# Fitting an antibody Fv to an EthD family reductase

The site on this bacterial EthD family reductase posed a mixed chemical problem. A helix and nearby loops placed charges of both signs beside hydrophobic side chains and backbone groups, so a binder had to cover nonpolar surface without leaving polar atoms stranded. All the structures and binding verdicts here were computed, and none was measured.

Target: MASLSVVYPRSPGATFDYDYYRTKHMPLVGQRWGDAGLTGGEALLGKFGPDGSQAPYFAIGIIHFDTSDSLRAALDGEHASEVIGDIRNFTDVQPIIQINERFVPEI

Starting Fv: VH: QVQLVESGAEVKKPGSSVKVSCKASGGSGKLVSYSWVRQAPGRGLEWMGRFKPETGATNYAQNFPGRVTITADKSTSTVYMELRSLTSDDTAVYYCARSRPYEGFDVWGQGTMVTVSS VL: AIRMTQSPSTLSASVGDRVTITCRASQTFFNSLAWYQQKPGKAPKLLIYDAKTLQSGVPSRFSGSGSGTEFTLTISSLQPDDFATYYCQQEDKDGIITFGQGTRLEIK

Predicted complex (target, then binder):
Amino acid sequence: MASLSVVYPRSPGATFDYDYYRTKHMPLVGQRWGDAGLTGGEALLGKFGPDGSQAPYFAIGIIHFDTSDSLRAALDGEHASEVIGDIRNFTDVQPIIQINERFVPEI
Amino acid sequence: QVQLVESGAEVKKPGSSVKVSCKASGGSGKLVSYSWVRQAPGRGLEWMGRFKPETGATNYAQNFPGRVTITADKSTSTVYMELRSLTSDDTAVYYCARSRPYEGFDVWGQGTMVTVSS
Amino acid sequence: AIRMTQSPSTLSASVGDRVTITCRASQTFFNSLAWYQQKPGKAPKLLIYDAKTLQSGVPSRFSGSGSGTEFTLTISSLQPDDFATYYCQQEDKDGIITFGQGTRLEIK
Repeated sequence: MASLSVVYPRSPGATFDYDYYRTKHMPLVGQRWGDAGLTGGEALLGKFGPDGSQAPYFAIGIIHFDTSDSLRAALDGEHASEVIGDIRNFTDVQPIIQINERFVPEI
Repeated sequence: QVQLVESGAEVKKPGSSVKVSCKASGGSGKLVSYSWVRQAPGRGLEWMGRFKPETGATNYAQNFPGRVTITADKSTSTVYMELRSLTSDDTAVYYCARSRPYEGFDVWGQGTMVTVSS
Repeated sequence: AIRMTQSPSTLSASVGDRVTITCRASQTFFNSLAWYQQKPGKAPKLLIYDAKTLQSGVPSRFSGSGSGTEFTLTISSLQPDDFATYYCQQEDKDGIITFGQGTRLEIK
């Protein structure tokens, strides 16, 4: 089980369009990578720190794949340019992108 | 159709300042920024800084510390670049350019020649 | 800031030749590289952005490739209109933009 994390750091003067991200970008991810072993996804939209301070990230997108191979194939596949290229439609932030092993504890 | 029209050529003395204007026409959009890029005669391109109309934010190249100010006038759709404490090394063509995030500079002004001589 | 190195600095070629210009960044994370063409007395013209996306109205003989730290601009069959200076450009994580030093493409 593997996950792609896409982190959008907040910086002074940066723009992030939450409505586009929620209603356009995340659906595009599902439409383009849905047949590539995609098992789910979520977005964590930054609100504030536990002390009420400004959230350091606009958003954290998390995209789940059944295997590391299917995640890699999606990133190297024909749709990757369109999915990643869509980022410029909702933000001027350069995201931090990381491939992760997924661990789901019993709690 | 987006167009960028810059102010006319300038001749300045060392130690003075210059303010170049860039009037944008034909379009606006989300996440648009305007940059100033200069080119000394026979030399390459040098980015100076950026202005984001949506937020009013600026970002400057580090090799012009305290010397460059980029401002704008929304009512006239005009972006300004002021360069202070001029030296002969500042003799260059000054371009304004527009971009969206990650899309490079797709529209350029015609360039403004600034000559600094004593 | 990203340090950009283009090679070669000058390239002589004939009409019909296939030419390749290389741009090497000292640091890159997100492929935000662009290529420009500039003729004397004119503003630069955007050819390619996002490393390989052809700008509208640019002839298909131009192509871009590469990722990470190495990028190439290729002209598959050189035309008379293609003799110019070419620049690469990248943006770092702090929003600082850097141009390569340029490659002058001359008629042989």

Numbering ran sequentially along each chain, not by an antibody scheme. Binder residues are labelled heavy or light. Each candidate was made from, and compared with, the best design so far, called the reference.

## The target helix and its flanking loops

The first candidate was heavy E103Q, in CDR-H3, where the glutamate lay against target R88 and formed a salt bridge with it. With this swap, the predicted association deteriorated sharply. The model could not place the binder reliably. Since glutamine kept the size but dropped the charge, the ion pair probably mattered.

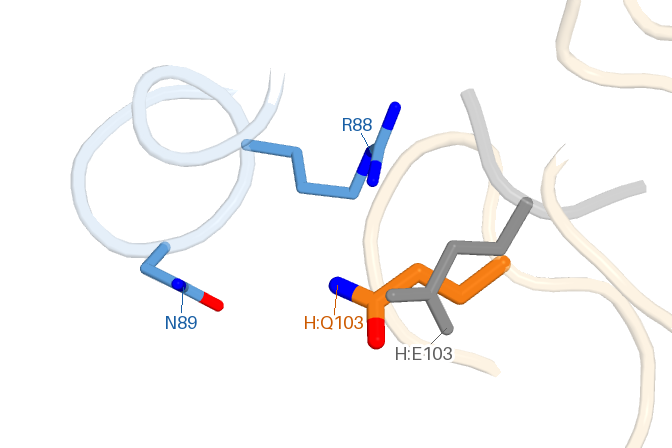
Heavy E103Q near target R88 and N89, with the old side chain gray, the new one orange and target residues blue. The close-ups each come from a single predicted structure, whose polar contacts are dashed; the description keeps to bonds found in a majority of the models.

Light F30I changed a CDR-L1 phenylalanine that rested on target I84 and I97. Per the model, binding moved far below the reference. No dependable pose emerged, but a shorter, branched side chain may have been unable to replace the ring's broad face.

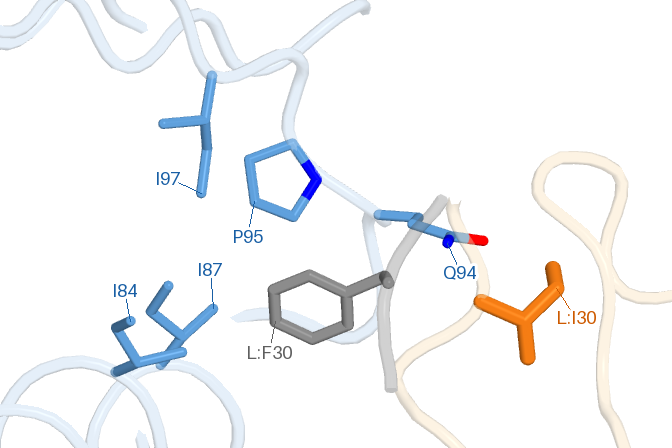
Light F30I, overlaid on the earlier pose, with target I84, I87 and I97.

Heavy E54Q altered a CDR-H2 glutamate that only grazed target T15. Predicted binding fell steeply, and the docking became uncertain. So faint a contact did not explain the size of the loss.

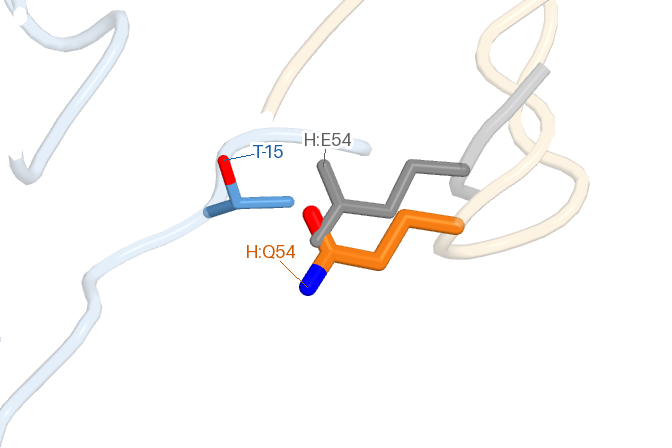
Heavy E54Q beside target T15.

Light D50Q replaced the CDR-L2 aspartate that also formed a salt bridge with target R88. In this variant, modelled recognition was much poorer than in the reference. There was no trustworthy complex to inspect, though the result suggested that the arginine needed an acidic partner from each chain.

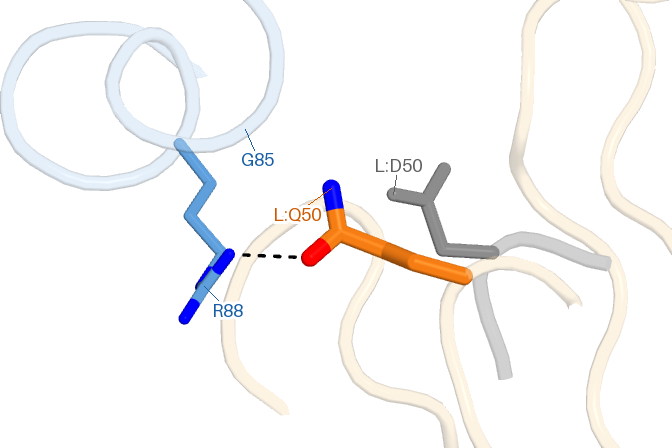
Light D50Q near target G85 and R88.

Light F29L shrank a CDR-L1 residue that brushed target Q94, P95 and I97. The prediction was for a far worse binder, without a settled pose. Those marginal contacts offered little explanation, although the ring might have supported its own loop.

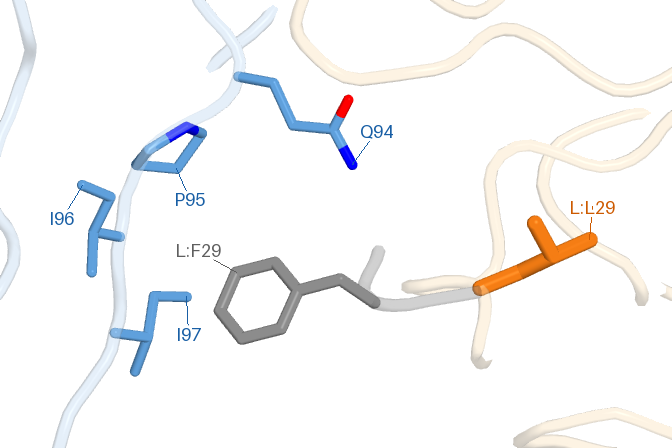
Light F29L, overlaid on the earlier pose, with target Q94, P95 and I97.

Heavy Y102L removed a CDR-H3 tyrosine that leaned on target R88 and Q94 and hydrogen-bonded to the backbone of V93 and Q94. With leucine there, the computed association weakened greatly. The binding mode was left unresolved. Leucine had neither a flat ring nor a hydrogen-bonding group, and either absence could have counted.

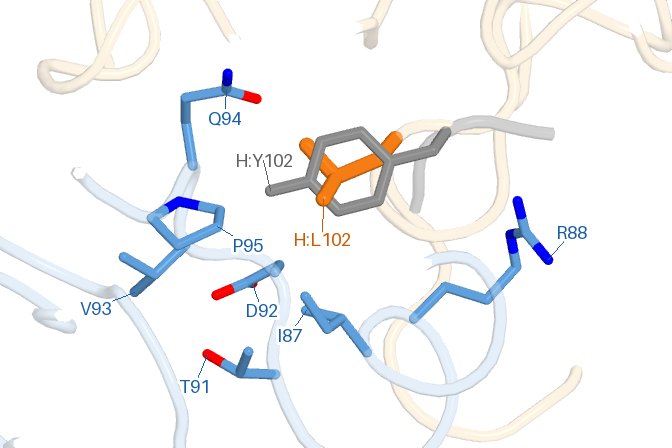
Heavy Y102L among target R88, V93 and Q94.

## Light CDR3 and target D92

Light G95F put a ring on a CDR-L3 glycine that had no consistent contact with the target. Modelled binding moved upward, and this candidate became the reference. The phenylalanine settled against target D92, while heavy K52, that aspartate's salt-bridge partner, gained a hydrogen bond to target T15. The ring probably filled vacant space and helped seat the neighbouring loops.

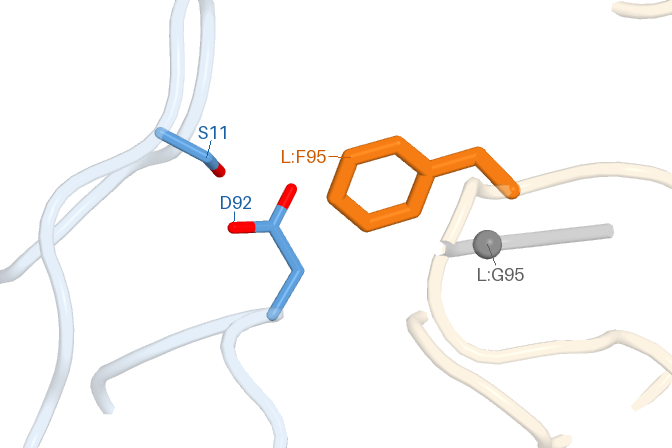
Light G95F near target S11 and D92.

Light F95M then exchanged that ring, and its contact with target D92, for a flexible chain. Predicted binding deteriorated, so the phenylalanine stayed. Methionine reached target A14 as well as D92, but heavy L31 lost touch with D92, heavy T55 lost its hydrogen bond to the target G13 backbone, and light F29 left target P95. A rigid ring seemed to hold the surrounding interface together better.

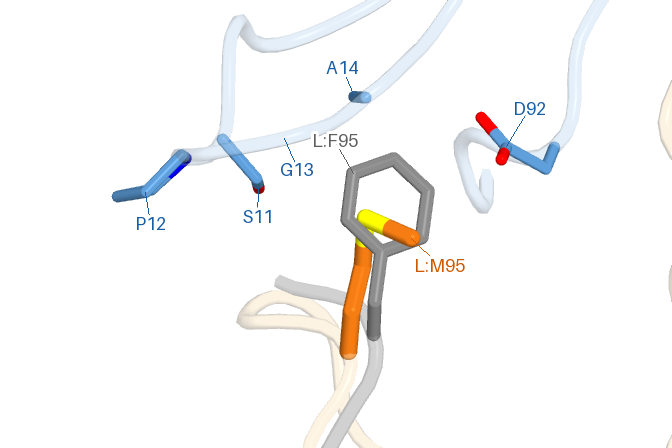
Light F95M with target A14 and D92, the old binder overlaid on the new pose.

## CDR1 of each chain

Heavy L31G stripped away a CDR-H1 side chain that nestled among target T15, N89, F90, T91 and D92. Computed recognition was poorer than in the reference. Glycine made no lasting contact, the heavy T55 bond to target G13 disappeared, and light F29 came away from target Q94 and P95. Emptying this niche apparently loosened both chains.

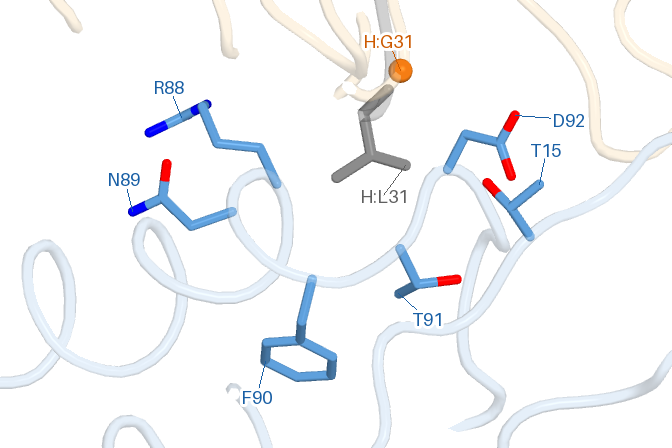
Heavy L31G among target T15, N89, F90, T91 and D92.

Light F30K put a positive charge in place of the ring, which in the current reference lay against target I87. The model judged it a worse binder. Lysine touched target Q94 instead, while heavy L31 lost target D92 and light F29 lost target Q94 and P95. Its slender chain was probably a poor substitute for an aromatic surface.

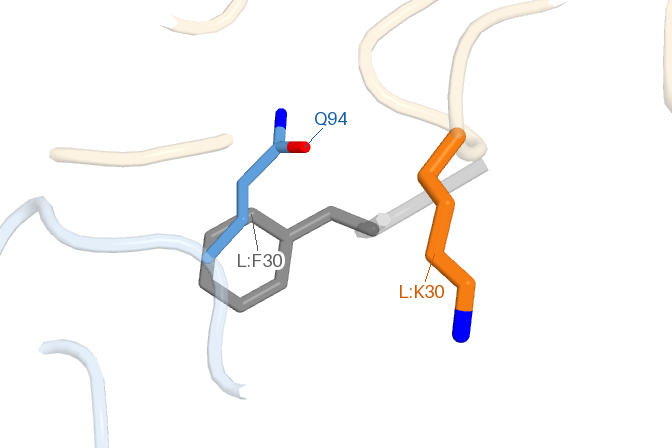
Light F30K beside target Q94, the old binder overlaid on the new pose.

Light F30D brought the opposite charge to the same spot beside target I87. The predicted association deteriorated severely, and no reliable arrangement was found. A short carboxylate was presumably ill suited to hydrophobic neighbours. Yet isoleucine had also fared badly in the starting design, which pointed to a need for the ring's shape as well as its greasiness.

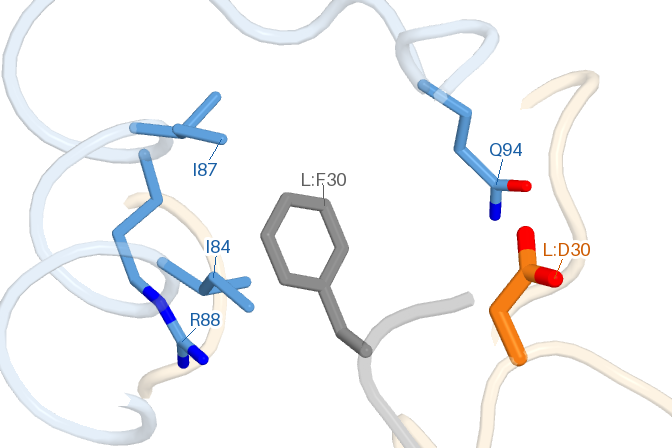
Light F30D, overlaid on the earlier pose, with target I84, I87, R88 and Q94.

Heavy L31F enlarged the leucine lying against target T15 and the N89 to D92 stretch. Per the model, binding moved far downward. The ring kept those contacts apart from N89, and light F30 picked up target Q94, but the heavy T55 bond to target G13 and the light F29 contacts with target Q94 and P95 were lost. The extra bulk may have levered the binder out of position.

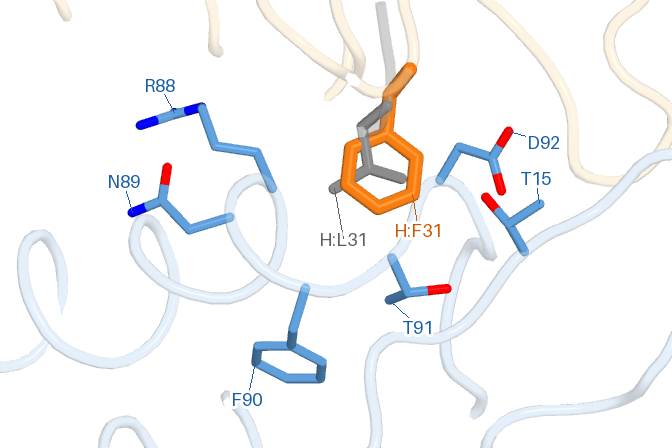
Heavy L31F among target T15, N89, F90, T91 and D92.

Heavy L31W put a still larger ring in place of the same leucine. Predicted binding dropped far below the reference, this time without a credible pose. Alongside glycine and phenylalanine, it suggested a niche of limited size, where overfilling cost more than leaving a gap.

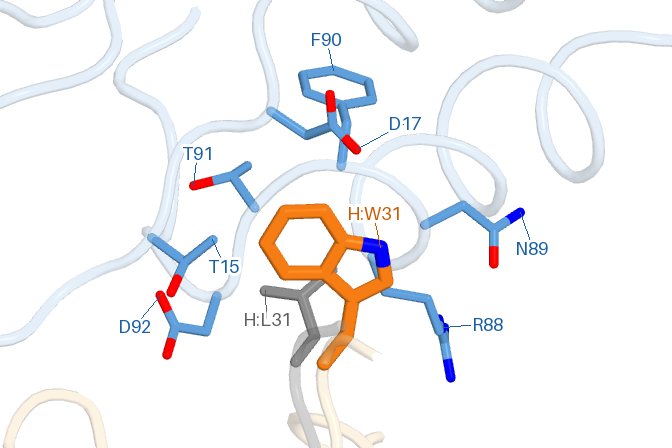
Heavy L31W, overlaid on the earlier pose, with target T15, N89, F90 and D92.

## Heavy CDR3

Heavy E103R reversed the charge of the glutamate paired with target R88. Modelled recognition was poorer than in the reference. The new arginine lay against R88, bringing like charges close, and hydrogen-bonded to target N89. Heavy R100 lost its own bond to N89, and light F29 lost target P95. The missing salt bridge was the likely cost, as with glutamine. The milder drop here might have reflected the new hydrogen bond or the different reference.

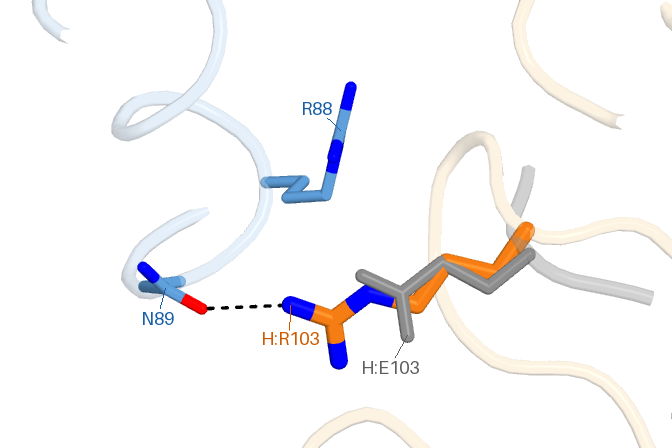
Heavy E103R near target R88 and N89.

Heavy Y102W enlarged the tyrosine, whose only steady contact in the current reference was target Q94. The prediction was for a far better binder, and it became the reference. The indole spread across target I87, R88, D92, V93 and Q94. Light F30 shifted from target I87 to Q94, and light F29 gave up Q94 and P95. Taken with the leucine result, this suggested that broad aromatic coverage between helix and loop mattered more than the tyrosine hydroxyl.

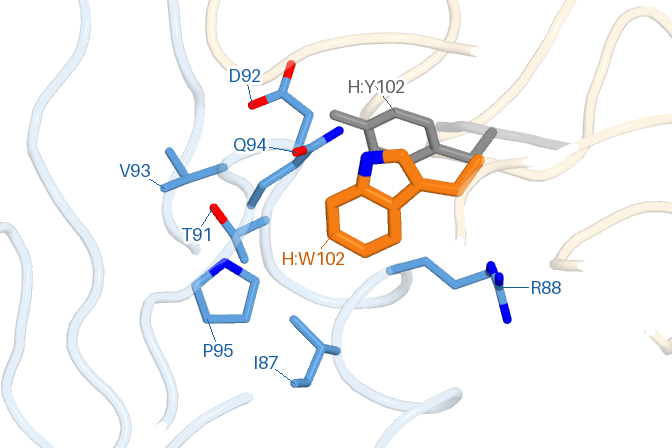
Heavy Y102W among target I87, R88, D92, V93 and Q94.

## What this target asked of a binder

The best design was light G95F + heavy Y102W, predicted to bind far better than the start and with a confidently modelled interface.

Final Fv: VH: QVQLVESGAEVKKPGSSVKVSCKASGGSGKLVSYSWVRQAPGRGLEWMGRFKPETGATNYAQNFPGRVTITADKSTSTVYMELRSLTSDDTAVYYCARSRPWEGFDVWGQGTMVTVSS VL: AIRMTQSPSTLSASVGDRVTITCRASQTFFNSLAWYQQKPGKAPKLLIYDAKTLQSGVPSRFSGSGSGTEFTLTISSLQPDDFATYYCQQEDKDFIITFGQGTRLEIK

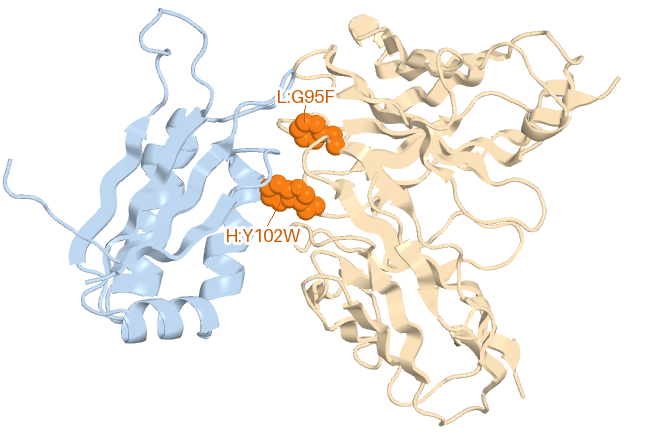
The whole final complex, with the target pale blue, the binder pale orange and side chains changed from the start as orange spheres.

The predictions favored acids at heavy 103 and light 50 around target R88, whose backbone was also held by heavy R100 and P101. They favored tryptophan at heavy 102 to span the helix and loop, phenylalanine at light 95 against target D92, and a medium-sized leucine at heavy 31. Phenylalanine remained the preference at light 30, finally against target Q94 and P95.

Heavy K30 and K52 formed salt bridges with target D17 and D92 respectively, and the backbone of light E91 and D92 hydrogen-bonded to target Q94, though none of these binder residues was varied.

The predictions argued against neutralizing or reversing the acids facing target R88, emptying or overfilling heavy 31, and trading the interface rings for aliphatic or charged side chains. They also favored keeping light F29 and heavy E54, the latter hydrogen-bonded to target T15 in the final model. A faint starting contact did not mean that a position was free to change.